# Side-chain preferences of a minibinder against an Acetobacter MobA-like protein

The site on this MobA-like NTP transferase domain-containing protein from Acetobacter posed a problem of mixed chemistry. Aromatic rings, methionines and a proline lay among acidic side chains and polar loops, so a binder had to cover nonpolar surface while leaving nearby polar groups with water or a partner. A series of variants of a 65-residue helical minibinder was compared at this site. All structures and outcomes were computed predictions, untested by experiment.

Target sequence: MVARTGESVTGAGSVVAIVLAAGRSSRSGAQHKLLARDADGQTMLARTLAGLCSSQVSALCVVLPPLARETSAALQAIVQKSCSGKPTEIRISNAADEGLSASLKVGIAWAMKQQASGCLVSLGDMPLVGSVVIDALVSRFRQGDADVVLPEWQGQVGNPVLWKAGCFEALQMLTGDRGGKALLSQPSLVKATVAADPSVLMDFDTPDALLEFAHMRTTGNI

Starting binder sequence: VTEQDVAEFRARDAALMAEAARLGQLIKANPSAELEKARFRVMMRFKKGRQDFEAKVERDRRAAQ

The two are predicted to dock like this:
């Protein structure tokens, strides 16, 4: 039995998601890669959010880096538009902190405040990950004894990664650009995997990948 | 969607799966940016092929109504 209260959680309780939209990009262009559009005009961020918003996660937090006013407003509008039926918050990472770990710290602090049993850590540039994969991760997490649940395809693990609440403090102590990957090498961590599709390995962070994205049609449900 | 359409989709899908696995083995043995780029493109075609087939199924279903 799963409780459906806002902050009350028992057993296989609420799973929240964070979306790390801060990259190691040089802030090089006028256009942030998450504003890139597919062939049907959908942005990369909107497509990434679509899978989460239609999934079993109970709430979302999108963590943005400090950005120019116009870019920040555009991304925030996408977030508000994408998730009208699911509680969604936006956080801005600290300008003095850089790298993926800075965004992760902000997102995990939010998840702790939600008193969530688990936190799905997603990357903003993975638009092909759908709710089927996300729900499989949540279902596996709810079966019990894993500290972390990861998707895999053809023997390779990918994203998003679902962390049990007991891991949140360790995640906040990480530094650099590795995110949670450094923690995965800990031998005491009980890891579980879920069979997925290639979407979990496909981040759109190179010029060639962005070109491929521009030619893709927006999918409906997967 | 005809039986031929399904057979063609399955053959293409299986070929793309096999190619992605082959490239994965090559990358494991000798990492290179060129091999990573090739595998990414195969994974893109795999996803697009399934998307296109699902769209065709839906179009044919609606046309039969």
């Amino acid at each position: 039995m799963v409780a459906r209260t806002g902050e009350s959680v028992t057993g296989a309780g609420s799973v929240v998601a964070i979306v790390l939209a801060a990259g190691r990009s040089s802030r090089s262009g006028a256009q942030h890669k998450l504003l890139a559009r597919d062939a049907d005009g959908q942005t990369m961020l909107a497509r990434t959010l679509a899978g989460l918003c239609s999934s079993q996660v109970s709430a979302l937090c999108v963590v943005l880096p400090p950005l120019a006013r116009e870019t920040s407003a555009a991304l925030q509008a996408i977030v508000q538009k994408s998730c009208s039926g699911k509680p969604t918050e936006i956080r801005i990472s600290n300008a003095a902190d850089e790298g993926l770990s800075a965004s992760l710290k902000v997102g995990i602090a939010w998840a702790m405040k939600q008193q969530a049993s688990g936190c799905l850590v997603s990357l903003g540039d993975m638009p092909l990950v759908g709710s089927v994969v996300i729900d499989a991760l949540v279902s596996r997490f709810r079966q019990g004894d894993a500290d972390v649940v990861l998707p895999e395809w053809q023997g390779q693990v990918g994203n998003p990664v679902l962390w049990k609440a007991g891991c949140f403090e360790a995640l906040q102590m990480l530094t650099g650009d590795r995110g949670g990957k450094a923690l995965l090498s800990q031998p005491s961590l009980v890891k579980a995997t879920v069979a997925a599709d290639p979407s979990v390995l496909m981040d759109f962070d190179t010029p060639d990948a962005l070109l491929e994205f521009a030619h893709m049609r927006t999918t409906g449900n997967i | 969607v005809t039986e031929q359409d399904v057979a063609e989709f399955r053959a293409r899908d299986a070929a793309l799966m096999a190619e992605a696995a082959r490239l994965g083995q090559l990358i494991k043995a000798n990492p290179s940016a060129e091999l990573e780029k090739a595998r990414f493109r195969v994974m893109m075609r795999f996803k697009k092929g399934r998307q296109d087939f699902e769209a065709k199924v839906e179009r044919d279903r609606r046309a039969a109504q």

Each round made one change to the template, meaning the best design up to that point, and was judged against it. Below, residues numbered up to 65 belong to the binder and those above 100 to the target.

## The nonpolar surface around target F204 and W153

Round 1 made the change F40→L in binder helix 2, and predicted binding was sharply down. F40 had rested against target M202, F204 and A209, whereas the leucine variant could not be placed reliably on the target. Leucine is also nonpolar, so hydrophobicity alone was apparently insufficient, and the reach or flat shape of the ring may have mattered.

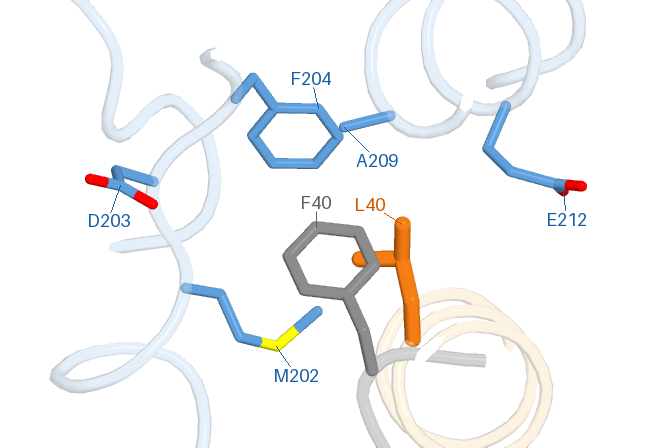
F40→L is shown near target M202, F204 and A209, with the old side chain in gray, the new one in orange and target residues in blue. These views use one predicted model apiece and draw its polar contacts as dashes; the text counts only contacts that most of the models share.

For M43→R in round 2, the computed call was far worse. M43, on helix 2, had nestled among target W153, P198, L201 and M202, and no dependable binding arrangement emerged with arginine. A charged group is costly to remove from water, and these nonpolar neighbors probably offered little in return.

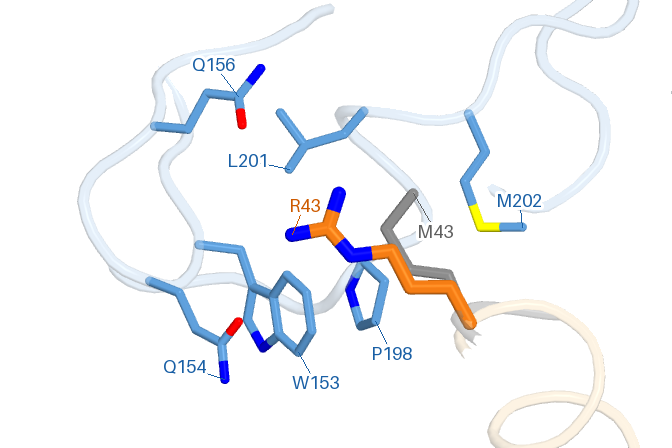
M43→R is shown near target W153, P198, L201 and M202, with the variant laid onto the earlier design's pose.

In round 3, the M44→H variant's engagement with the target likely faded substantially. The methionine had touched target M202, F204, E212 and M216, but the histidine variant's position was uncertain. A stiffer, more polar ring presumably fitted this surface less well than a flexible nonpolar chain.

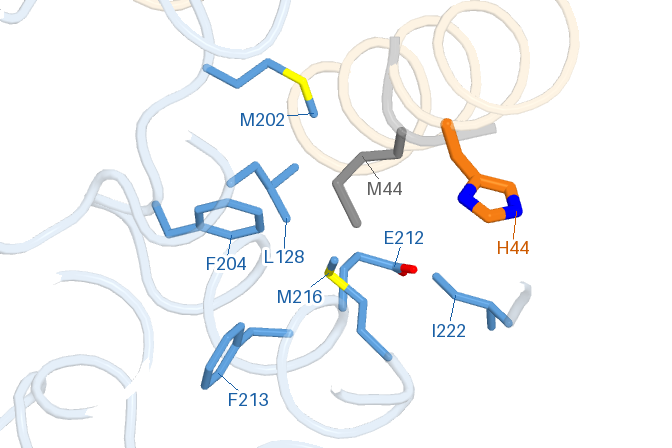
M44→H is shown with target M202, F204, E212 and M216.

Round 4 introduced A20→K in helix 1, and modelled binding fell steeply. A20 had sat against target W153, and the lysine variant gave no trustworthy complex. Alanine's methyl group lets a helix approach an aromatic ring closely, which suggested that there was little room for a long, charged replacement.

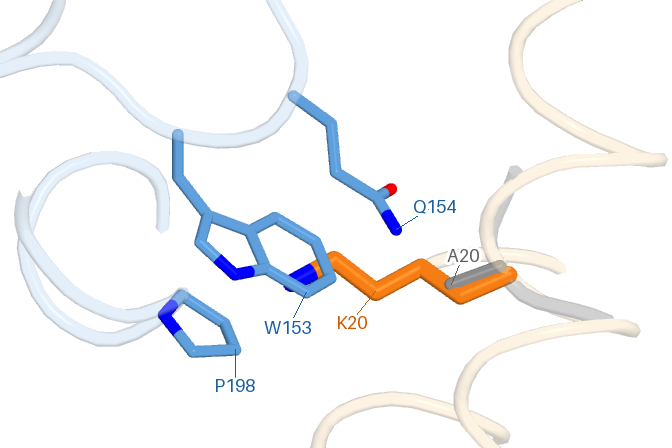
A20→K is shown beside target W153, Q154 and P198, with the variant superimposed on the earlier design's pose.

The prediction for F40→H in round 5 was far worse. No reliable arrangement replaced the phenylalanine's contacts with target M202, F204 and A209. Histidine retained a flat ring, but one that was perhaps too small to cover this patch and too short to reach polar partners beyond it. The starting design remained the template.

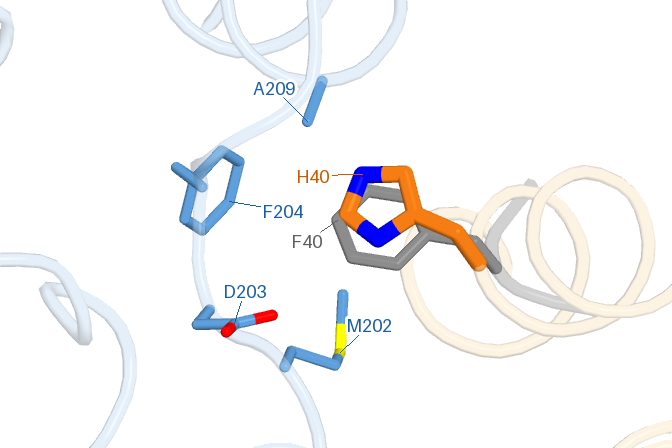
F40→H is shown with target M202, D203, F204 and A209.

## Helix 2 along target P198, E212 and their neighbors

With F46→I in round 6, engagement with the target likely intensified greatly. F46 had contacted target P198, whereas isoleucine met both P198 and W153. Elsewhere, binder K47 gained contact with target S199, and binder Q51 lost its hydrogen bond to the backbone of target R217. The compact, branched side chain may have let the helix settle more snugly against the tryptophan and proline. The change was carried forward.

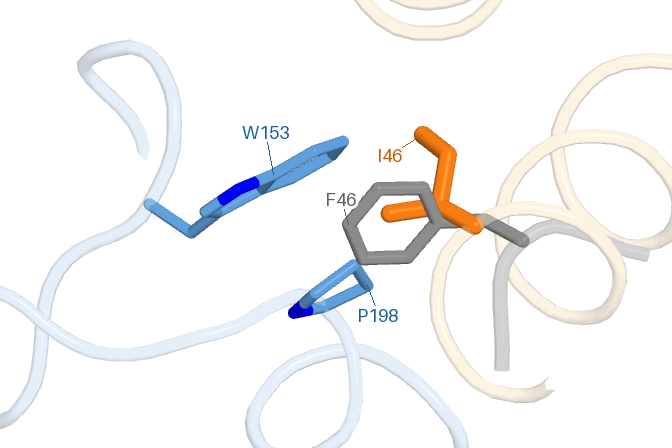
F46→I is shown with target W153 and P198.

Round 7 tested R41→Y, and predicted binding was down by a wide margin. In the template, R41 formed a salt bridge with target E212, while the tyrosine variant had no well-defined placement. A neutral phenol cannot reproduce that charge pairing, so leaving the glutamate without a positive partner was a plausible cause. R41 was retained.

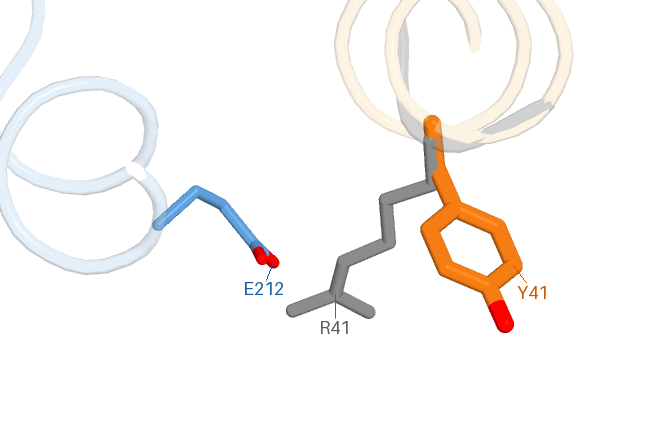
R41→Y is shown beside target E212, with the variant laid onto the earlier design's pose.

For I46→M in round 8, the computed call was much worse. Methionine still touched target W153 and P198, although the contact between binder K47 and target S199 disappeared. These similar contacts did not readily explain so large a loss. Isoleucine's branched, less flexible shape may have seated the helix better, and it stayed in the template.

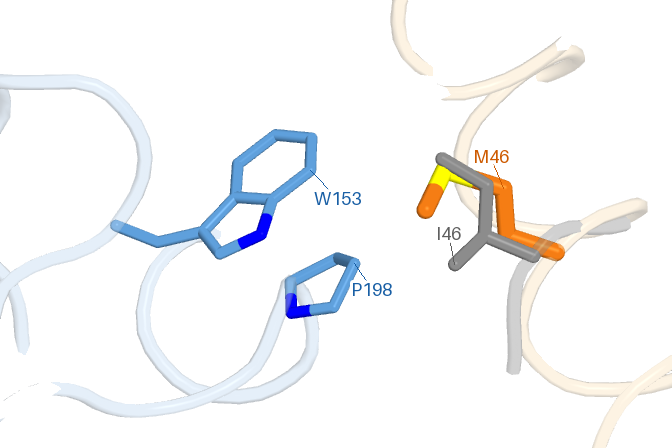
I46→M is shown with target W153 and P198.

In round 9, the K48→Q variant's engagement with the target likely strengthened. K48 had made no persistent contact, and glutamine only grazed target R217, T219 and G220. Other binder residues gained more: R39 formed a hydrogen bond to target Q154, D52 formed one to the backbone of N221, and A55 came against G220. Removing a positive charge near target R217 may have eased the approach of this loop, making the benefit largely indirect. Q48 joined I46 in the template.

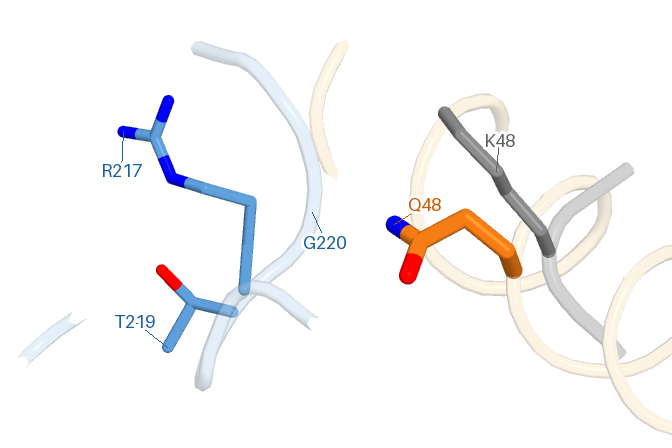
K48→Q is shown with target R217, T219 and G220.

Round 10 made the change F40→K, and expected binding dropped sharply. The ring that had covered target M202, F204 and A209 was gone, and the variant could not be positioned with confidence. Lysine has length, but its narrow chain and compact charged tip probably made a poor substitute for a broad, flat group. F40 was kept.

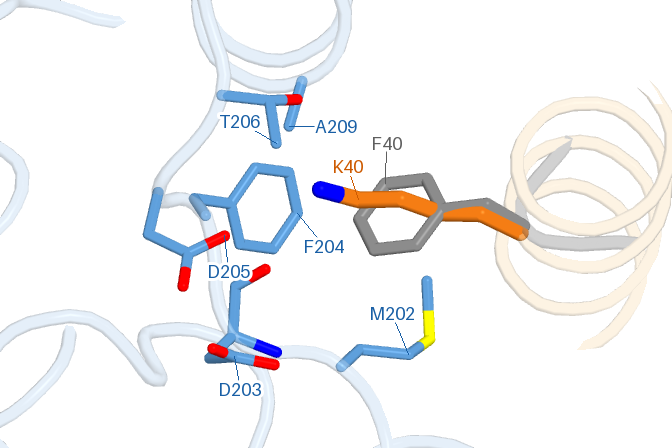
F40→K is shown near target M202, D203, F204 and A209, with the variant superimposed on the earlier design's pose.

The prediction for K47→M in round 11 was better. K47 had lain against target L128, D197 and S199, with a salt bridge to D197 and a hydrogen bond to the L128 backbone. Methionine gave up those polar bonds, kept the same neighbors and added target P198. The hydrogen bond from binder R39 to target Q154 was also lost. Fuller nonpolar contact seemingly outweighed these losses, perhaps because lysine's bonds had barely repaid the cost of partly burying its charge. M47 was carried forward.

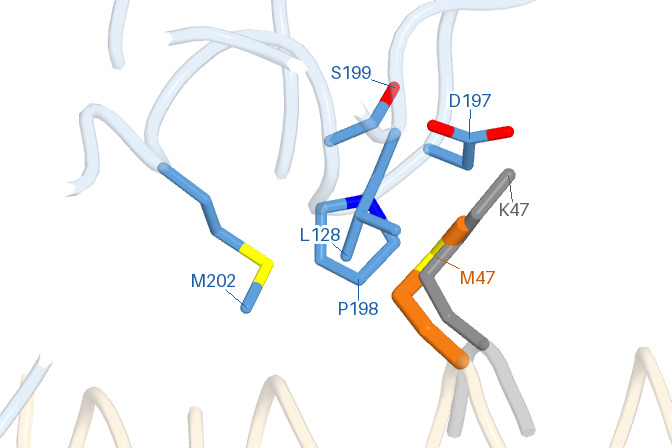
K47→M is shown with target L128, D197, P198 and S199.

## The flanking loops and the edge of the F204 patch

With E58→D in round 12, engagement with the target likely remained steady. E58, far along helix 2, had leaned against target I222, but the shorter aspartate held no lasting contact. Binder Q51 also lost touch with target T219. These peripheral contacts appeared to contribute little, and the template was unchanged.

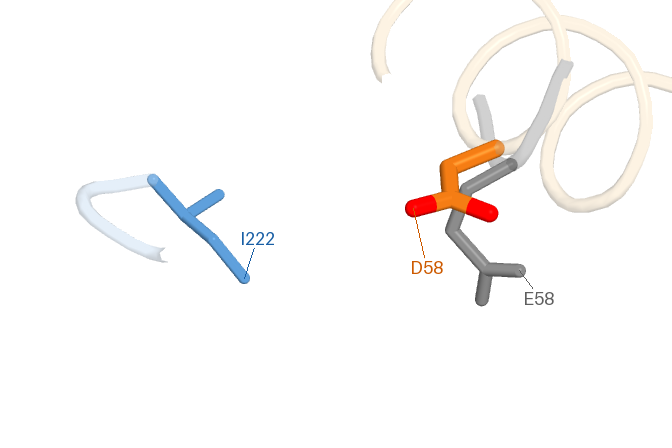
E58→D is shown beside target I222.

Round 13 tested F40→R, and predicted binding was essentially flat. In place of the phenylalanine's contacts with target M202, F204 and A209, arginine hydrogen-bonded to the D203 backbone and lay along E212, forming a salt bridge with it. Binder R41 lost its own bridge to E212, K37 lost its packing against target D208, and R39 regained its hydrogen bond to target Q154. Arginine's long reach and flat guanidinium group apparently allowed a polar alternative that leucine, histidine and lysine had not supplied, although those were tested on earlier templates. The template kept F40.

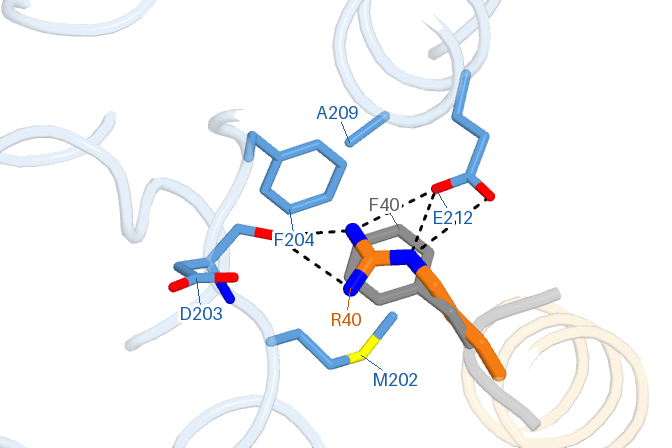
F40→R is shown with target M202, D203, F204, A209 and E212.

For A21→K in round 14, the computed call was no real difference. Both residues hydrogen-bonded to target Q154 through the backbone of helix 1, an interaction that needs no particular side chain. Unlike at neighboring position 20, lysine presumably had room to extend toward water. The change was not adopted.

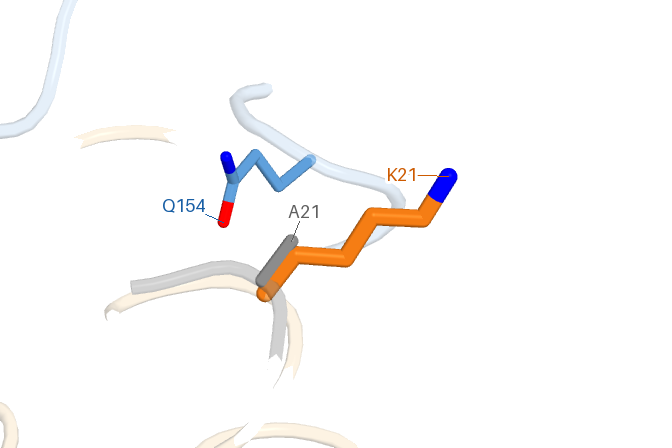
A21→K is shown beside target Q154.

In round 15, the Q51→M variant's engagement with the target likely held level. In this template, Q51 hydrogen-bonded to the backbone of target R217 and touched T219, whereas methionine lay against M216. Binder Q48 took up a hydrogen bond to the R217 backbone, and F40 gained contact with target E212. The gains and losses may have cancelled, and Q51 was retained.

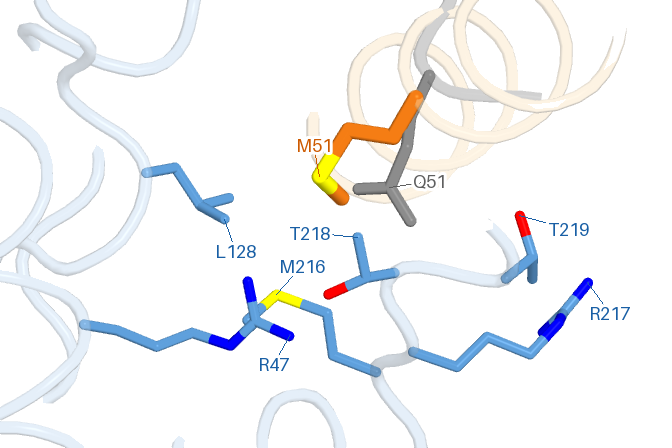
Q51→M is shown with target M216, R217 and T219.

Round 16 introduced A21→R, and modelled binding was about the same. Arginine preserved the backbone hydrogen bond to target Q154 and also rested against that residue. The added contact brought no evident benefit, consistent with an exposed position that depended little on its side chain. A21 stayed in place.

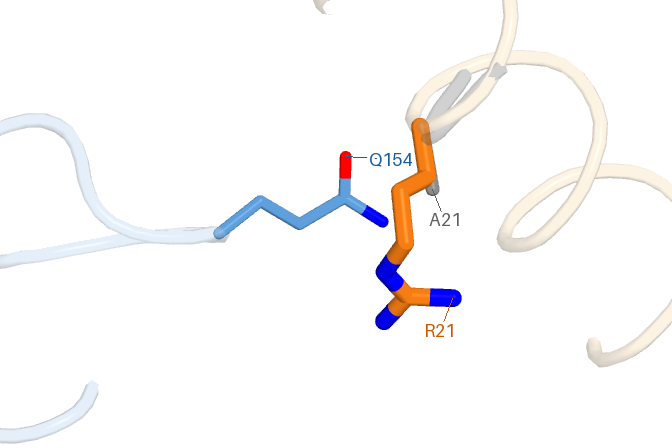
A21→R is shown beside target Q154.

## The interface as a whole

The best design was the template established in round 11, which combined F46→I, K47→M and K48→Q. Its predicted binding was far better than that of the starting design, and its interface was modelled with confidence.

Final binder sequence: VTEQDVAEFRARDAALMAEAARLGQLIKANPSAELEKARFRVMMRIMQGRQDFEAKVERDRRAAQ

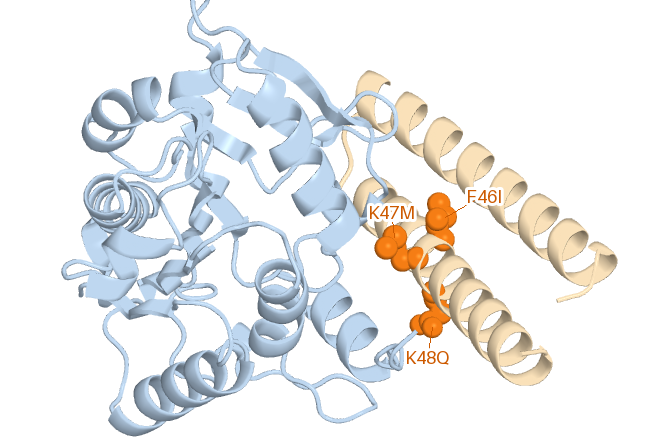
The whole final complex is shown with the target in pale blue, the binder in pale orange and the side chains that differ from the start as orange spheres.

The predictions favored a nonpolar face on binder helix 2. F40 and M44 covered the patch around target M202 and F204, while M43 and a branched isoleucine at 46 met W153 and P198. Methionine was preferred to lysine at 47, even beside acidic target D197. Around this core, the favored residues were a small alanine at 20 against W153, an arginine at 41 to pair with E212, and a neutral glutamine at 48 near the R217 loop. Binder positions 21, 51 and 58 tolerated the replacements tested.

The predictions argued against long, charged side chains at binder positions 20 and 43, histidine at 44, tyrosine at 41, and phenylalanine or methionine at 46. At position 40 they disfavored leucine, histidine and lysine, and only arginine matched phenylalanine, apparently by reaching polar partners at the edge of the nonpolar patch.